# A nanobody against a helix and its neighbouring strand

An exposed tryptophan, a tyrosine and a leucine offer a binder nonpolar surface to cover, but when charged side chains and a polar strand lie beside them, the binder must also replace the hydrogen bonds to water that it displaces. This was the problem posed by a site on the propanediol dehydratase reactivation protein of Enterobacteriaceae, shown here as what may be a single domain. The binder was a nanobody of 123 residues.

Target sequence: MESNHNLPAIVITTLGCHISEWQHVLLGIEEEGIPWVVQEQEAGEVIYQAWLAASRSPLLVGIACDREKLIVHYKNLPHQRRFLR

Starting nanobody: QVQLVESGGGLVQAGGSLRLSCAASGRTLSRYVMGWFRQAPGKERESVAAINLRDGNTHYADSVKGRFTISRDNSKNTVYLQMNSLKPEDTAVYYCAALDLTNIPTRADYDYWGQGTQVTVSS

A model of the two together, with the target as the first chain:
């Protein structure tokens, strides 16, 4: 069951991976009751894609991941967070 | 519909400068992200710089930080890429692209693309 995209949501971009490879991050988001939407792409630069996802998110939070790393970008904050697999 | 036209490309010696322009027609882009991309022969297209026109926030690829500046004209539907300290590695076709921030995300990243302008940096 996908998150309800009619509500403000975190935007998550996957780059050549399935979002299930990052299940622990998703579980944390769902435990906080935060809506999310996923867009899939075959390739891309993860840092740029996290920035772009944040630009698209009404919640000002964007996430991008590939098979090796996941980047969280908070719009209006001075840092990104990186998670390794 | 939005149409994007790049201009300002050309041949320049290493260390030189060029200013690319991307003129948009069809609608006002105040709720768009505008991006510059480049593609060199035999390589994949890569993002170079982007600007969120809603709030002015920018992003740069590491390879161009400090040398390239993306900007906009507040009175026009035009975005610029000032390219300074150019290197032969910057040789590519440069594309302007626009993403409507109100669209639901899809597989395609940007909604509109220009046809590209060639930048050649000679040593």
């Amino acid at each position: 069951m996908e998150s309800n995209h009619n509500l403000p949501a975190i935007v998550i971009t996957t780059l050549g991976c399935h979002i299930s490879e990052w299940q622990h991050v998703l579980l944390g988001i769902e435990e906080e009751g935060i809506p999310w939407v996923v867009q899939e792409q075959e390739a891309g630069e993860v840092i740029y894609q996290a920035w772009l996802a944040a630009s698209r998110s009404p919640l000002l939070v964007g996430i991008a991941c590939d098979r090796e790393k996941l980047i969280v970008h908070y719009k209006n904050l001075p840092h990104q967070r990186r998670f390794l697999r | 519909q939005v149409q994007l036209v790049e201009s300002g490309g050309g041949l320049v010696q290493a260390g030189g400068s060029l200013r690319l322009s991307c003129a948009a027609s069809g609608r006002t882009l105040s709720r768009y992200v505008m991006g510059w991309f480049r593609q060199a022969p035999g390589k994949e297209r890569e993002s170079v710089a982007a600007i969120n026109l809603r709030d002015g926030n920018t992003h740069y690829a590491d390879s161009v930080k400090g040398r390239f500046t993306i900007s906009r004209d507040n009175s026009k539907n035009t975005v610029y890429l000032q390219m300074n300290s150019l290197k032969p590695e910057d040789t590519a076709v440069y594309y302007c692209a626009a993403l409507d921030l109100t669209n639901i995300p899809t597989r395609a990243d940007y909604d509109y693309w220009g046809q590209g302008t060639q930048v050649t940096v000679s040593s």

Residues are numbered sequentially along each chain, without an antibody numbering scheme. All structures and effects on binding were computed, and none was measured.

In the starting model, the nanobody's Val33 (CDR1) and Ala50, Asn52 and His59 (CDR2) gathered around Trp51 of a target helix. From CDR3, Leu99, Leu101 and Pro105 lay against target Arg56, with Pro105 also reaching Gln39 on the strand. Each step made substitutions in the best design so far, called the parent.

## The helical face and its rim

For N52K/I104V, predicted binding deteriorated relative to the parent. Asn52 of CDR2 had rested against target Trp51, whereas Ile104 of CDR3 only grazed target His5 and Arg56. The variant could not be placed with confidence, so its contacts were unknown. A long cation may be unwelcome near target Lys75, but neither substitution could be singled out.

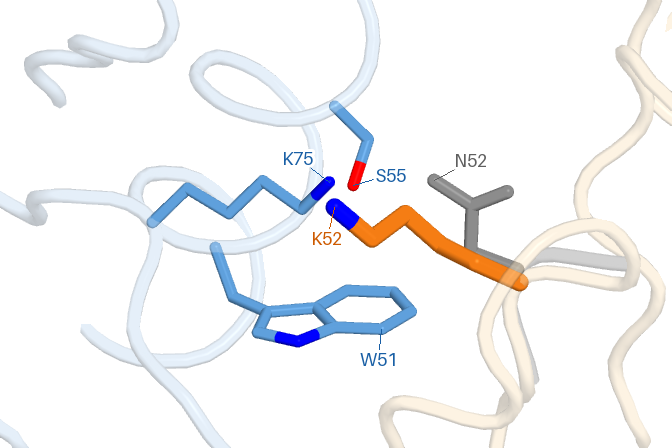
N52K beside target Trp51, Ser55 and Lys75, with the old side chain in gray, the new one in orange and target residues in blue. Here and below, any dashes link polar atoms that lie close in one sampled model; the description keeps to bonds found in a majority of the models.

The L101E/I104V variant was classed as lowering predicted affinity, again without a reliable pose. Leu101 had covered target Ser55 and Arg56. Glutamate might in principle pair with that arginine, but it would also put a charge, costly to desolvate, in place of a nonpolar contact. The accompanying I104V left this interpretation open.

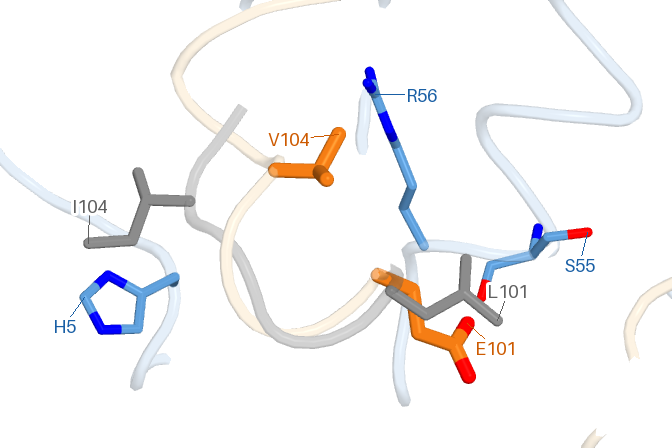
L101E and I104V near target His5, Ser55 and Arg56.

A50L/T106N was expected to lose affinity for the target. The nanobody's Ala50 had touched Trp51, and leucine extended to target Tyr48 as well. In CDR3, Asn106 formed a main-chain hydrogen bond with the backbone of target Glu40, where threonine had only brushed Gln39 and Arg56. Ile104 took over from Pro105 in packing on Gln39. These added contacts brought no net benefit.

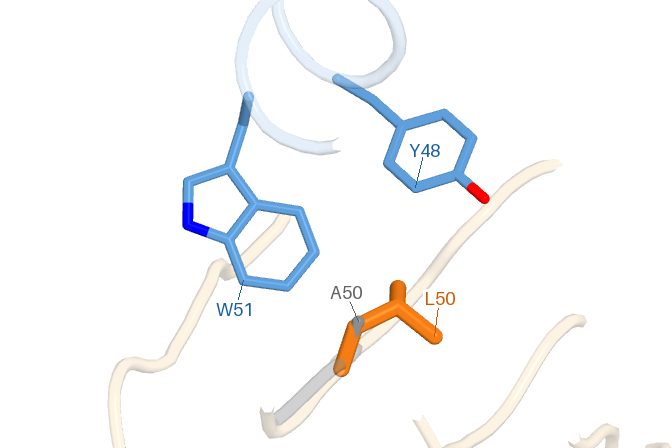
A50L beside target Tyr48 and Trp51.

With L101N in place, the modelled binder underperformed the parent. Asn101 still lay against target Arg56, and it hydrogen-bonded to the backbone of Ser55, on which leucine had simply packed. Because this substitution stood alone, it suggested that the new bond did not repay the loss of leucine's nonpolar surface. An amide already makes good hydrogen bonds in water, so one made at an interface may gain little.

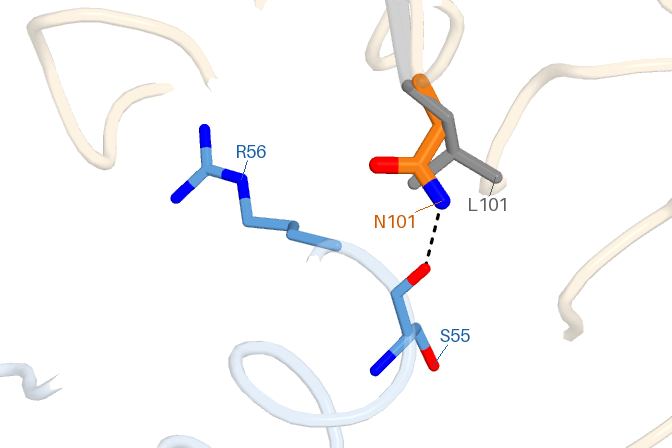
L101N against target Ser55 and Arg56.

For A50L alone, computed binding also declined. Leu50 again touched both Tyr48 and Trp51 of the target, and the nanobody's Tyr110 now packed on Tyr48. However, Val33 lost target Leu52, framework Ser47 lost Tyr48, and Leu101 lost Arg56. The larger side chain probably acted as a wedge, gaining contact for itself while lifting others off the helix.

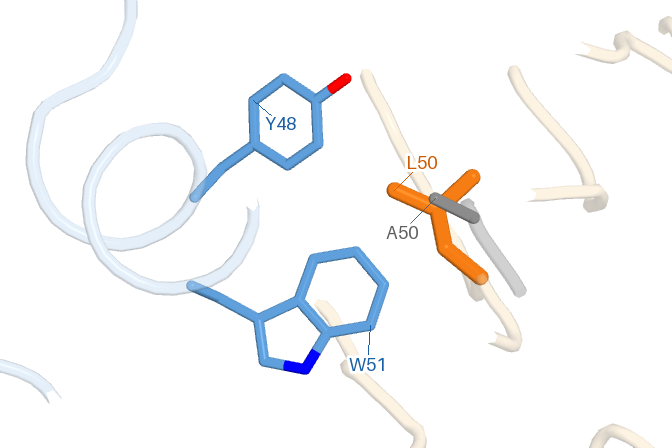
A50L with target Tyr48 and Trp51.

V33I/D109T was predicted to be affinity-lowering. Ile33 met the same target residues as valine, Trp51 and Leu52, while position 109 of CDR3 stayed at the fringe, near target Gln41. Tyr110 gained packing on Tyr48, but Leu101 slipped from Ser55. The extra methylene may have disturbed a close fit, although these small shifts did not establish a cause.

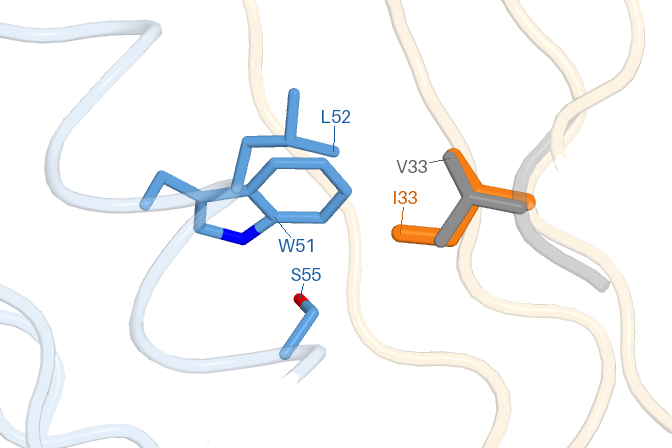
V33I near target Trp51, Leu52 and Ser55.

The D55Y/L101W variant was expected to lose a great deal of affinity, and no dependable pose emerged. Asp55 of CDR2 had packed against target Lys75 and formed a salt bridge with it, which neutral tyrosine could not do. Tryptophan would also need much more room than Leu101 beside target Ser55 and Arg56. Either change could have contributed, and the starting design remained the parent.

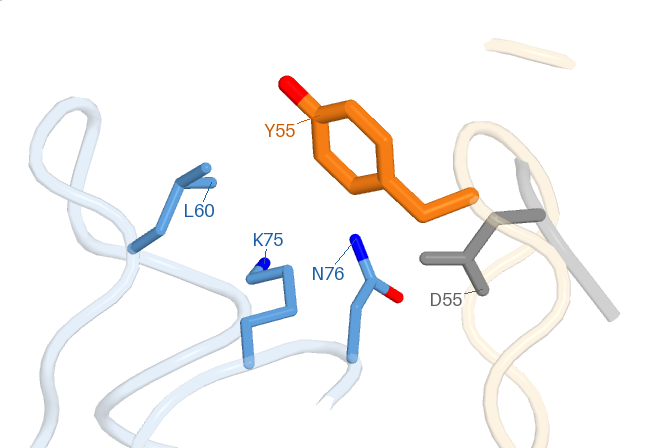
D55Y near target Leu60, Lys75 and Asn76.

## CDR3 between Arg56 and the strand

With L99T/P105G in place, the binder was predicted to outbind the parent. Thr99 kept leucine's contact with target Leu52 and exchanged packing on Arg56 for a hydrogen bond. Gly105 bonded through its backbone to target Gln39, where proline had only packed. Nearby, Thr106 paired with the backbone of Glu40, while in the framework Phe37 met target Tyr48 and Ser47 bonded to Glu45.

Replacing proline frees both a backbone NH and a constrained torsion angle, which plausibly let the loop settle along the strand. The share of each substitution was unknown, and both were carried forward.

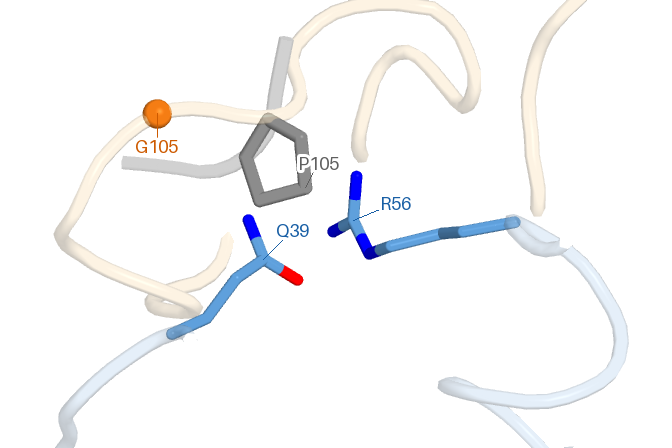
P105G beside target Gln39 and Arg56.

For G105Q/A108E, modelled binding deteriorated against this new parent. Gln105 only skimmed target Gln39, without glycine's hydrogen bond. Ala108 had packed on Gln39 and paired with the backbone of Glu40, but Glu108 made no lasting contact. The nanobody's Thr106 and Arg107 lost their backbone bonds to the strand too. The loop had apparently peeled away, perhaps because it needed small residues here or because the added carboxylate faced an acidic stretch.

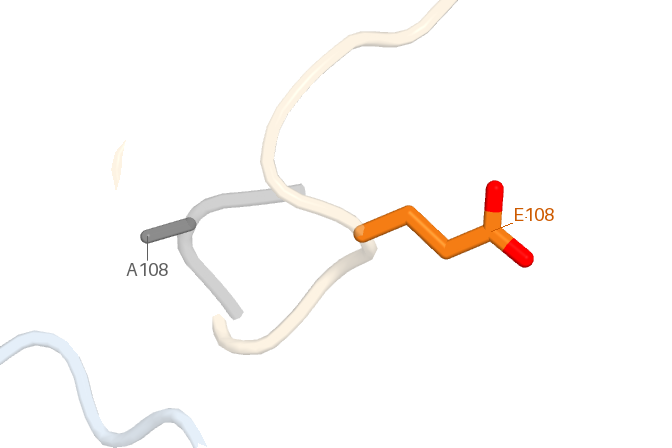
A108E, with the old binder laid onto the new pose and no target residue close enough to be drawn.

## Around Trp51, Lys75 and Tyr48

N57D/T106S was computed to be affinity-enhancing. Asn57 of CDR2 had scarcely reached target Trp51 and Lys75, whereas aspartate packed on the tryptophan, hydrogen-bonded to it and formed a salt bridge with the lysine. The nanobody's Arg54 lost its bond to the backbone of Ser55, but also its unfavourable proximity to Lys75. Ser106 retained threonine's backbone pairing with Glu40. The carboxylate was the likelier source of the gain, though it was not tested alone, and both substitutions entered the parent.

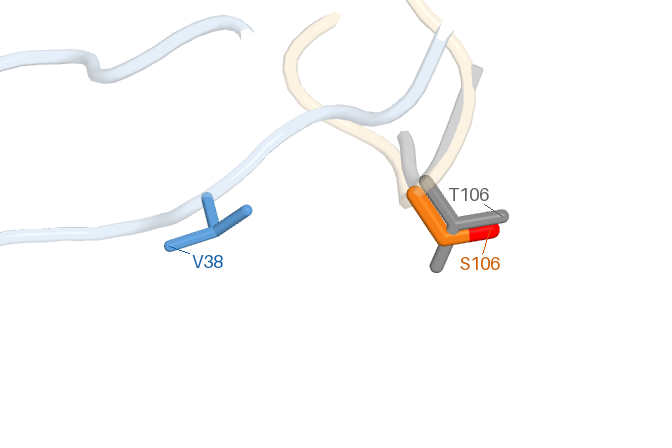
T106S near target Val38.

The N52W/L101F variant was predicted to lose affinity heavily. Trp52 left target Trp51, on which asparagine had rested, and lay against Ser55 and Lys75 instead. Phe101 met the same target residues as leucine. Farther off, framework Ser47 lost its hydrogen bonds to target Glu45. The added bulk may have shifted the nanobody on the helix, a cost evidently not offset by relieving the like-charge approach of its Glu46 to Glu45.

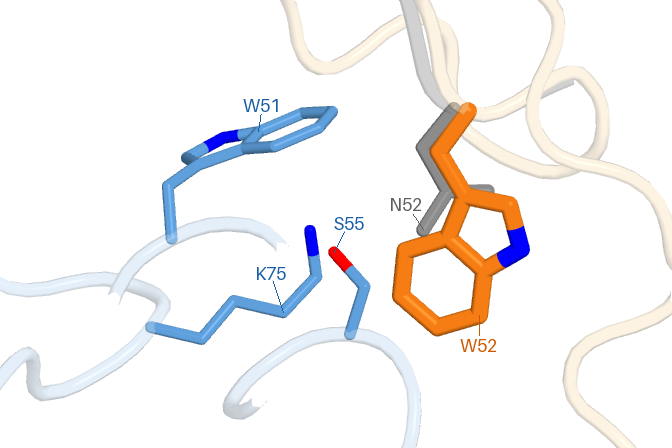
N52W among target Trp51, Ser55 and Lys75.

With Y110M in place, the binder appeared in the prediction to outbind the parent, and the substitution was kept. Tyr110 of CDR3 had packed on target Tyr48 and hydrogen-bonded to it, yet methionine only lightly touched Tyr48 and Leu52. The nanobody's Asn103 also lost a backbone bond to Arg56. The contacts did not explain the gain, although a flexible side chain may have been easier to accommodate than the ring.

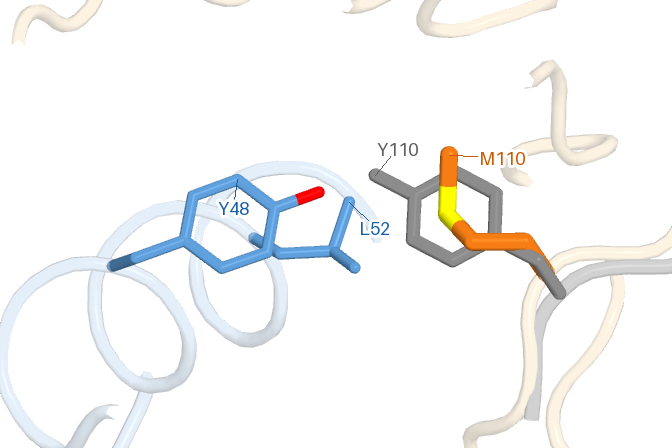
Y110M beside target Tyr48 and Leu52.

## The acidic strand and the CDR2 contact patch

For S106D/D109K, predicted binding fell below that of the parent. Asp106 preserved the backbone pairing with target Glu40, and Lys109 remained peripheral, near Gln41 and Arg56, without forming a salt bridge. A backbone bond to Arg56 passed from the nanobody's Ala108 to Asp100. Placing an acid near Glu40 or a base near Arg56 may have been unfavourable, but the contacts showed no clear cause.

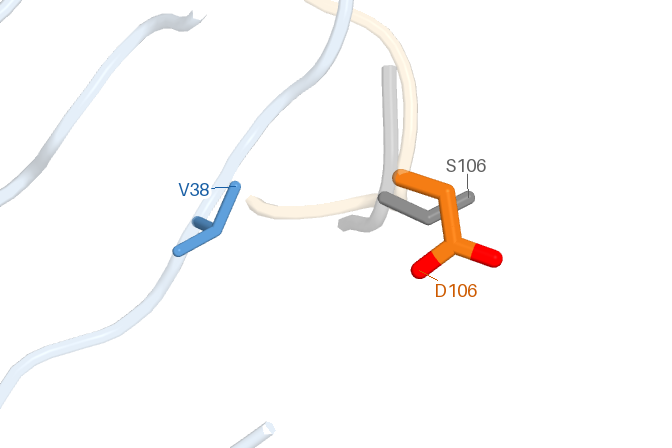
S106D near target Val38.

D55T/S106N was likewise computed to be affinity-lowering. Thr55 had no persistent contact with the target, so the salt bridge from Asp55 to Lys75 was gone. Asn106 kept the backbone pairing with Glu40, and Asp100 again replaced Ala108 as a partner of Arg56. Loss of the ion pair was the simplest explanation, consistent with the earlier variant containing D55Y, though neither step isolated it.

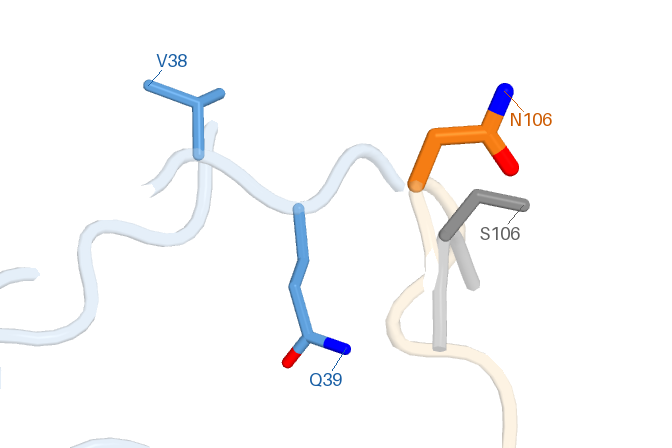
S106N near target Val38 and Gln39.

The I104Y/R107P variant was expected to lose affinity. Tyr104 packed on target Gln39 and bonded to it through its backbone, where isoleucine had made little contact. Arg107, however, had supplied a backbone bond to Gln39 and a salt bridge to target Glu42, and proline merely brushed Gln41. Ser106 lost its pairing with Glu40, and Thr99 left Leu52. Proline, lacking both a charge and a backbone NH, probably cost more than tyrosine added.

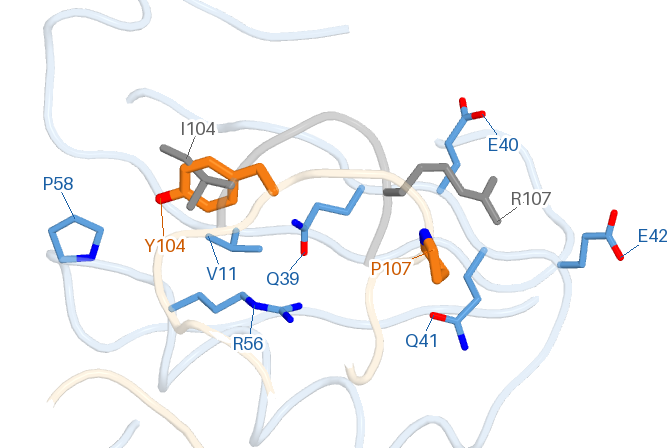
I104Y and R107P with target residues including Gln39, Glu40, Gln41, Glu42 and Arg56.

With N52Y in place, the modelled binder fell far short of the parent. Tyr52 still lay on target Trp51, but its surroundings rearranged. The nanobody's Asp57 no longer packed on that ring, Thr99 lost its bond to Arg56, and Asn103 lost its bond to Gln39. New contacts from Asp57 to Lys75, Thr58 to Trp51 and Leu101 to Leu52 did not compensate. Together with the lysine and tryptophan variants, this single substitution suggested that position 52 had little spare room.

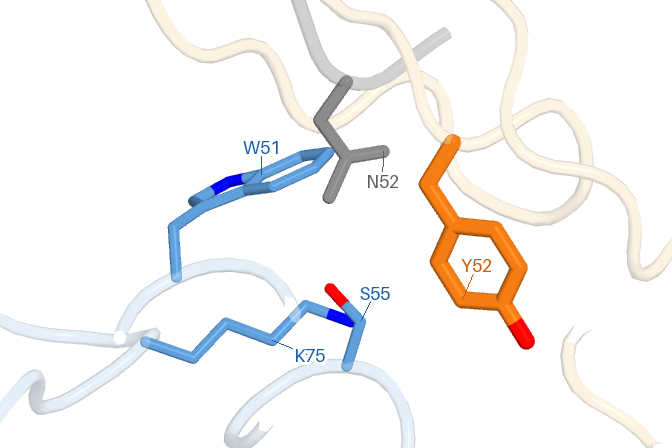
N52Y among target Trp51, Ser55 and Lys75.

For A50D/A108L, computed binding deteriorated. Asp50 reached target Tyr48 as well as Trp51, putting a charge against aromatic surface. Leu108 only grazed Gln41, abandoning alanine's backbone bonds to target Glu40 and Arg56. Although the nanobody's Asp100 and Leu101 gained backbone bonds to Arg56, Asn103, Gly105 and Ser106 all lost theirs to the strand. Both positions seemed to suit alanine, but their effects could not be separated.

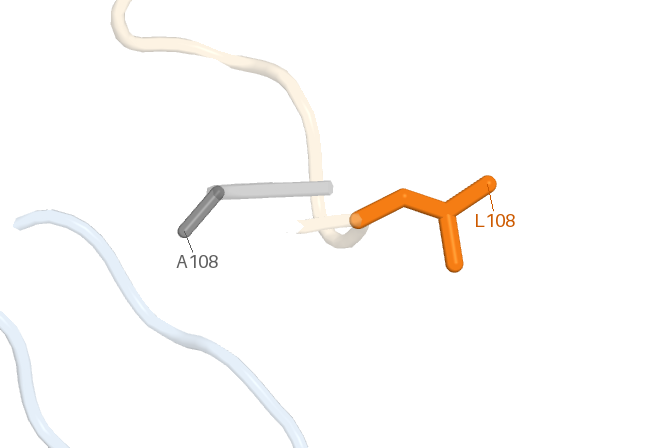
A108L, with the old binder laid onto the new pose and no target residue near enough to be drawn.

## The assembled interface

The best design overall carried N57D/L99T/P105G/T106S/Y110M. Its predicted binding was far better than that of the starting nanobody, and its interface was modelled with confidence.

Final nanobody: QVQLVESGGGLVQAGGSLRLSCAASGRTLSRYVMGWFRQAPGKERESVAAINLRDGDTHYADSVKGRFTISRDNSKNTVYLQMNSLKPEDTAVYYCAATDLTNIGSRADMDYWGQGTQVTVSS

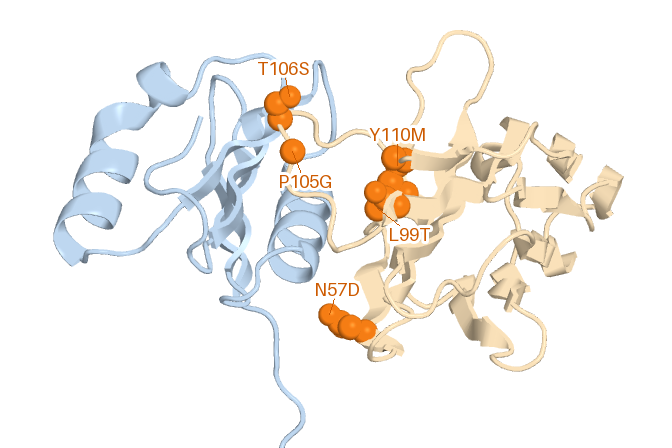
The whole final complex, with the target in pale blue, the binder in pale orange and the side chains that differ from the start as orange spheres.

On the helix, the predictions favoured a close fit of modest side chains. The nanobody's Val33, Ala50, Asn52 and His59 surrounded target Trp51, and framework Phe37 and Ser47 covered Tyr48. Leucine suited position 101, over Ser55 and Arg56, while methionine was preferred to tyrosine at 110 for reasons that remained unclear.

At the polar margins, the favoured design offered complementary groups: Asp55 and Asp57 for target Lys75, the Thr99 hydroxyl for Arg56, and Arg107 for Glu42. The strand at Gln39 and Glu40 was held largely by the CDR3 backbone, with glycine at 105, serine at 106 and alanine at 108, although these preferences came from paired substitutions.

The predictions argued against enlarging positions 50 and 52 or making 101 polar. Less directly, they disfavoured aromatic bulk at 101, loss of the acid at 55, larger residues at 105 and 108, and proline at 107. Above all, they favoured side chains that let the nanobody lie against the helix and the strand at once.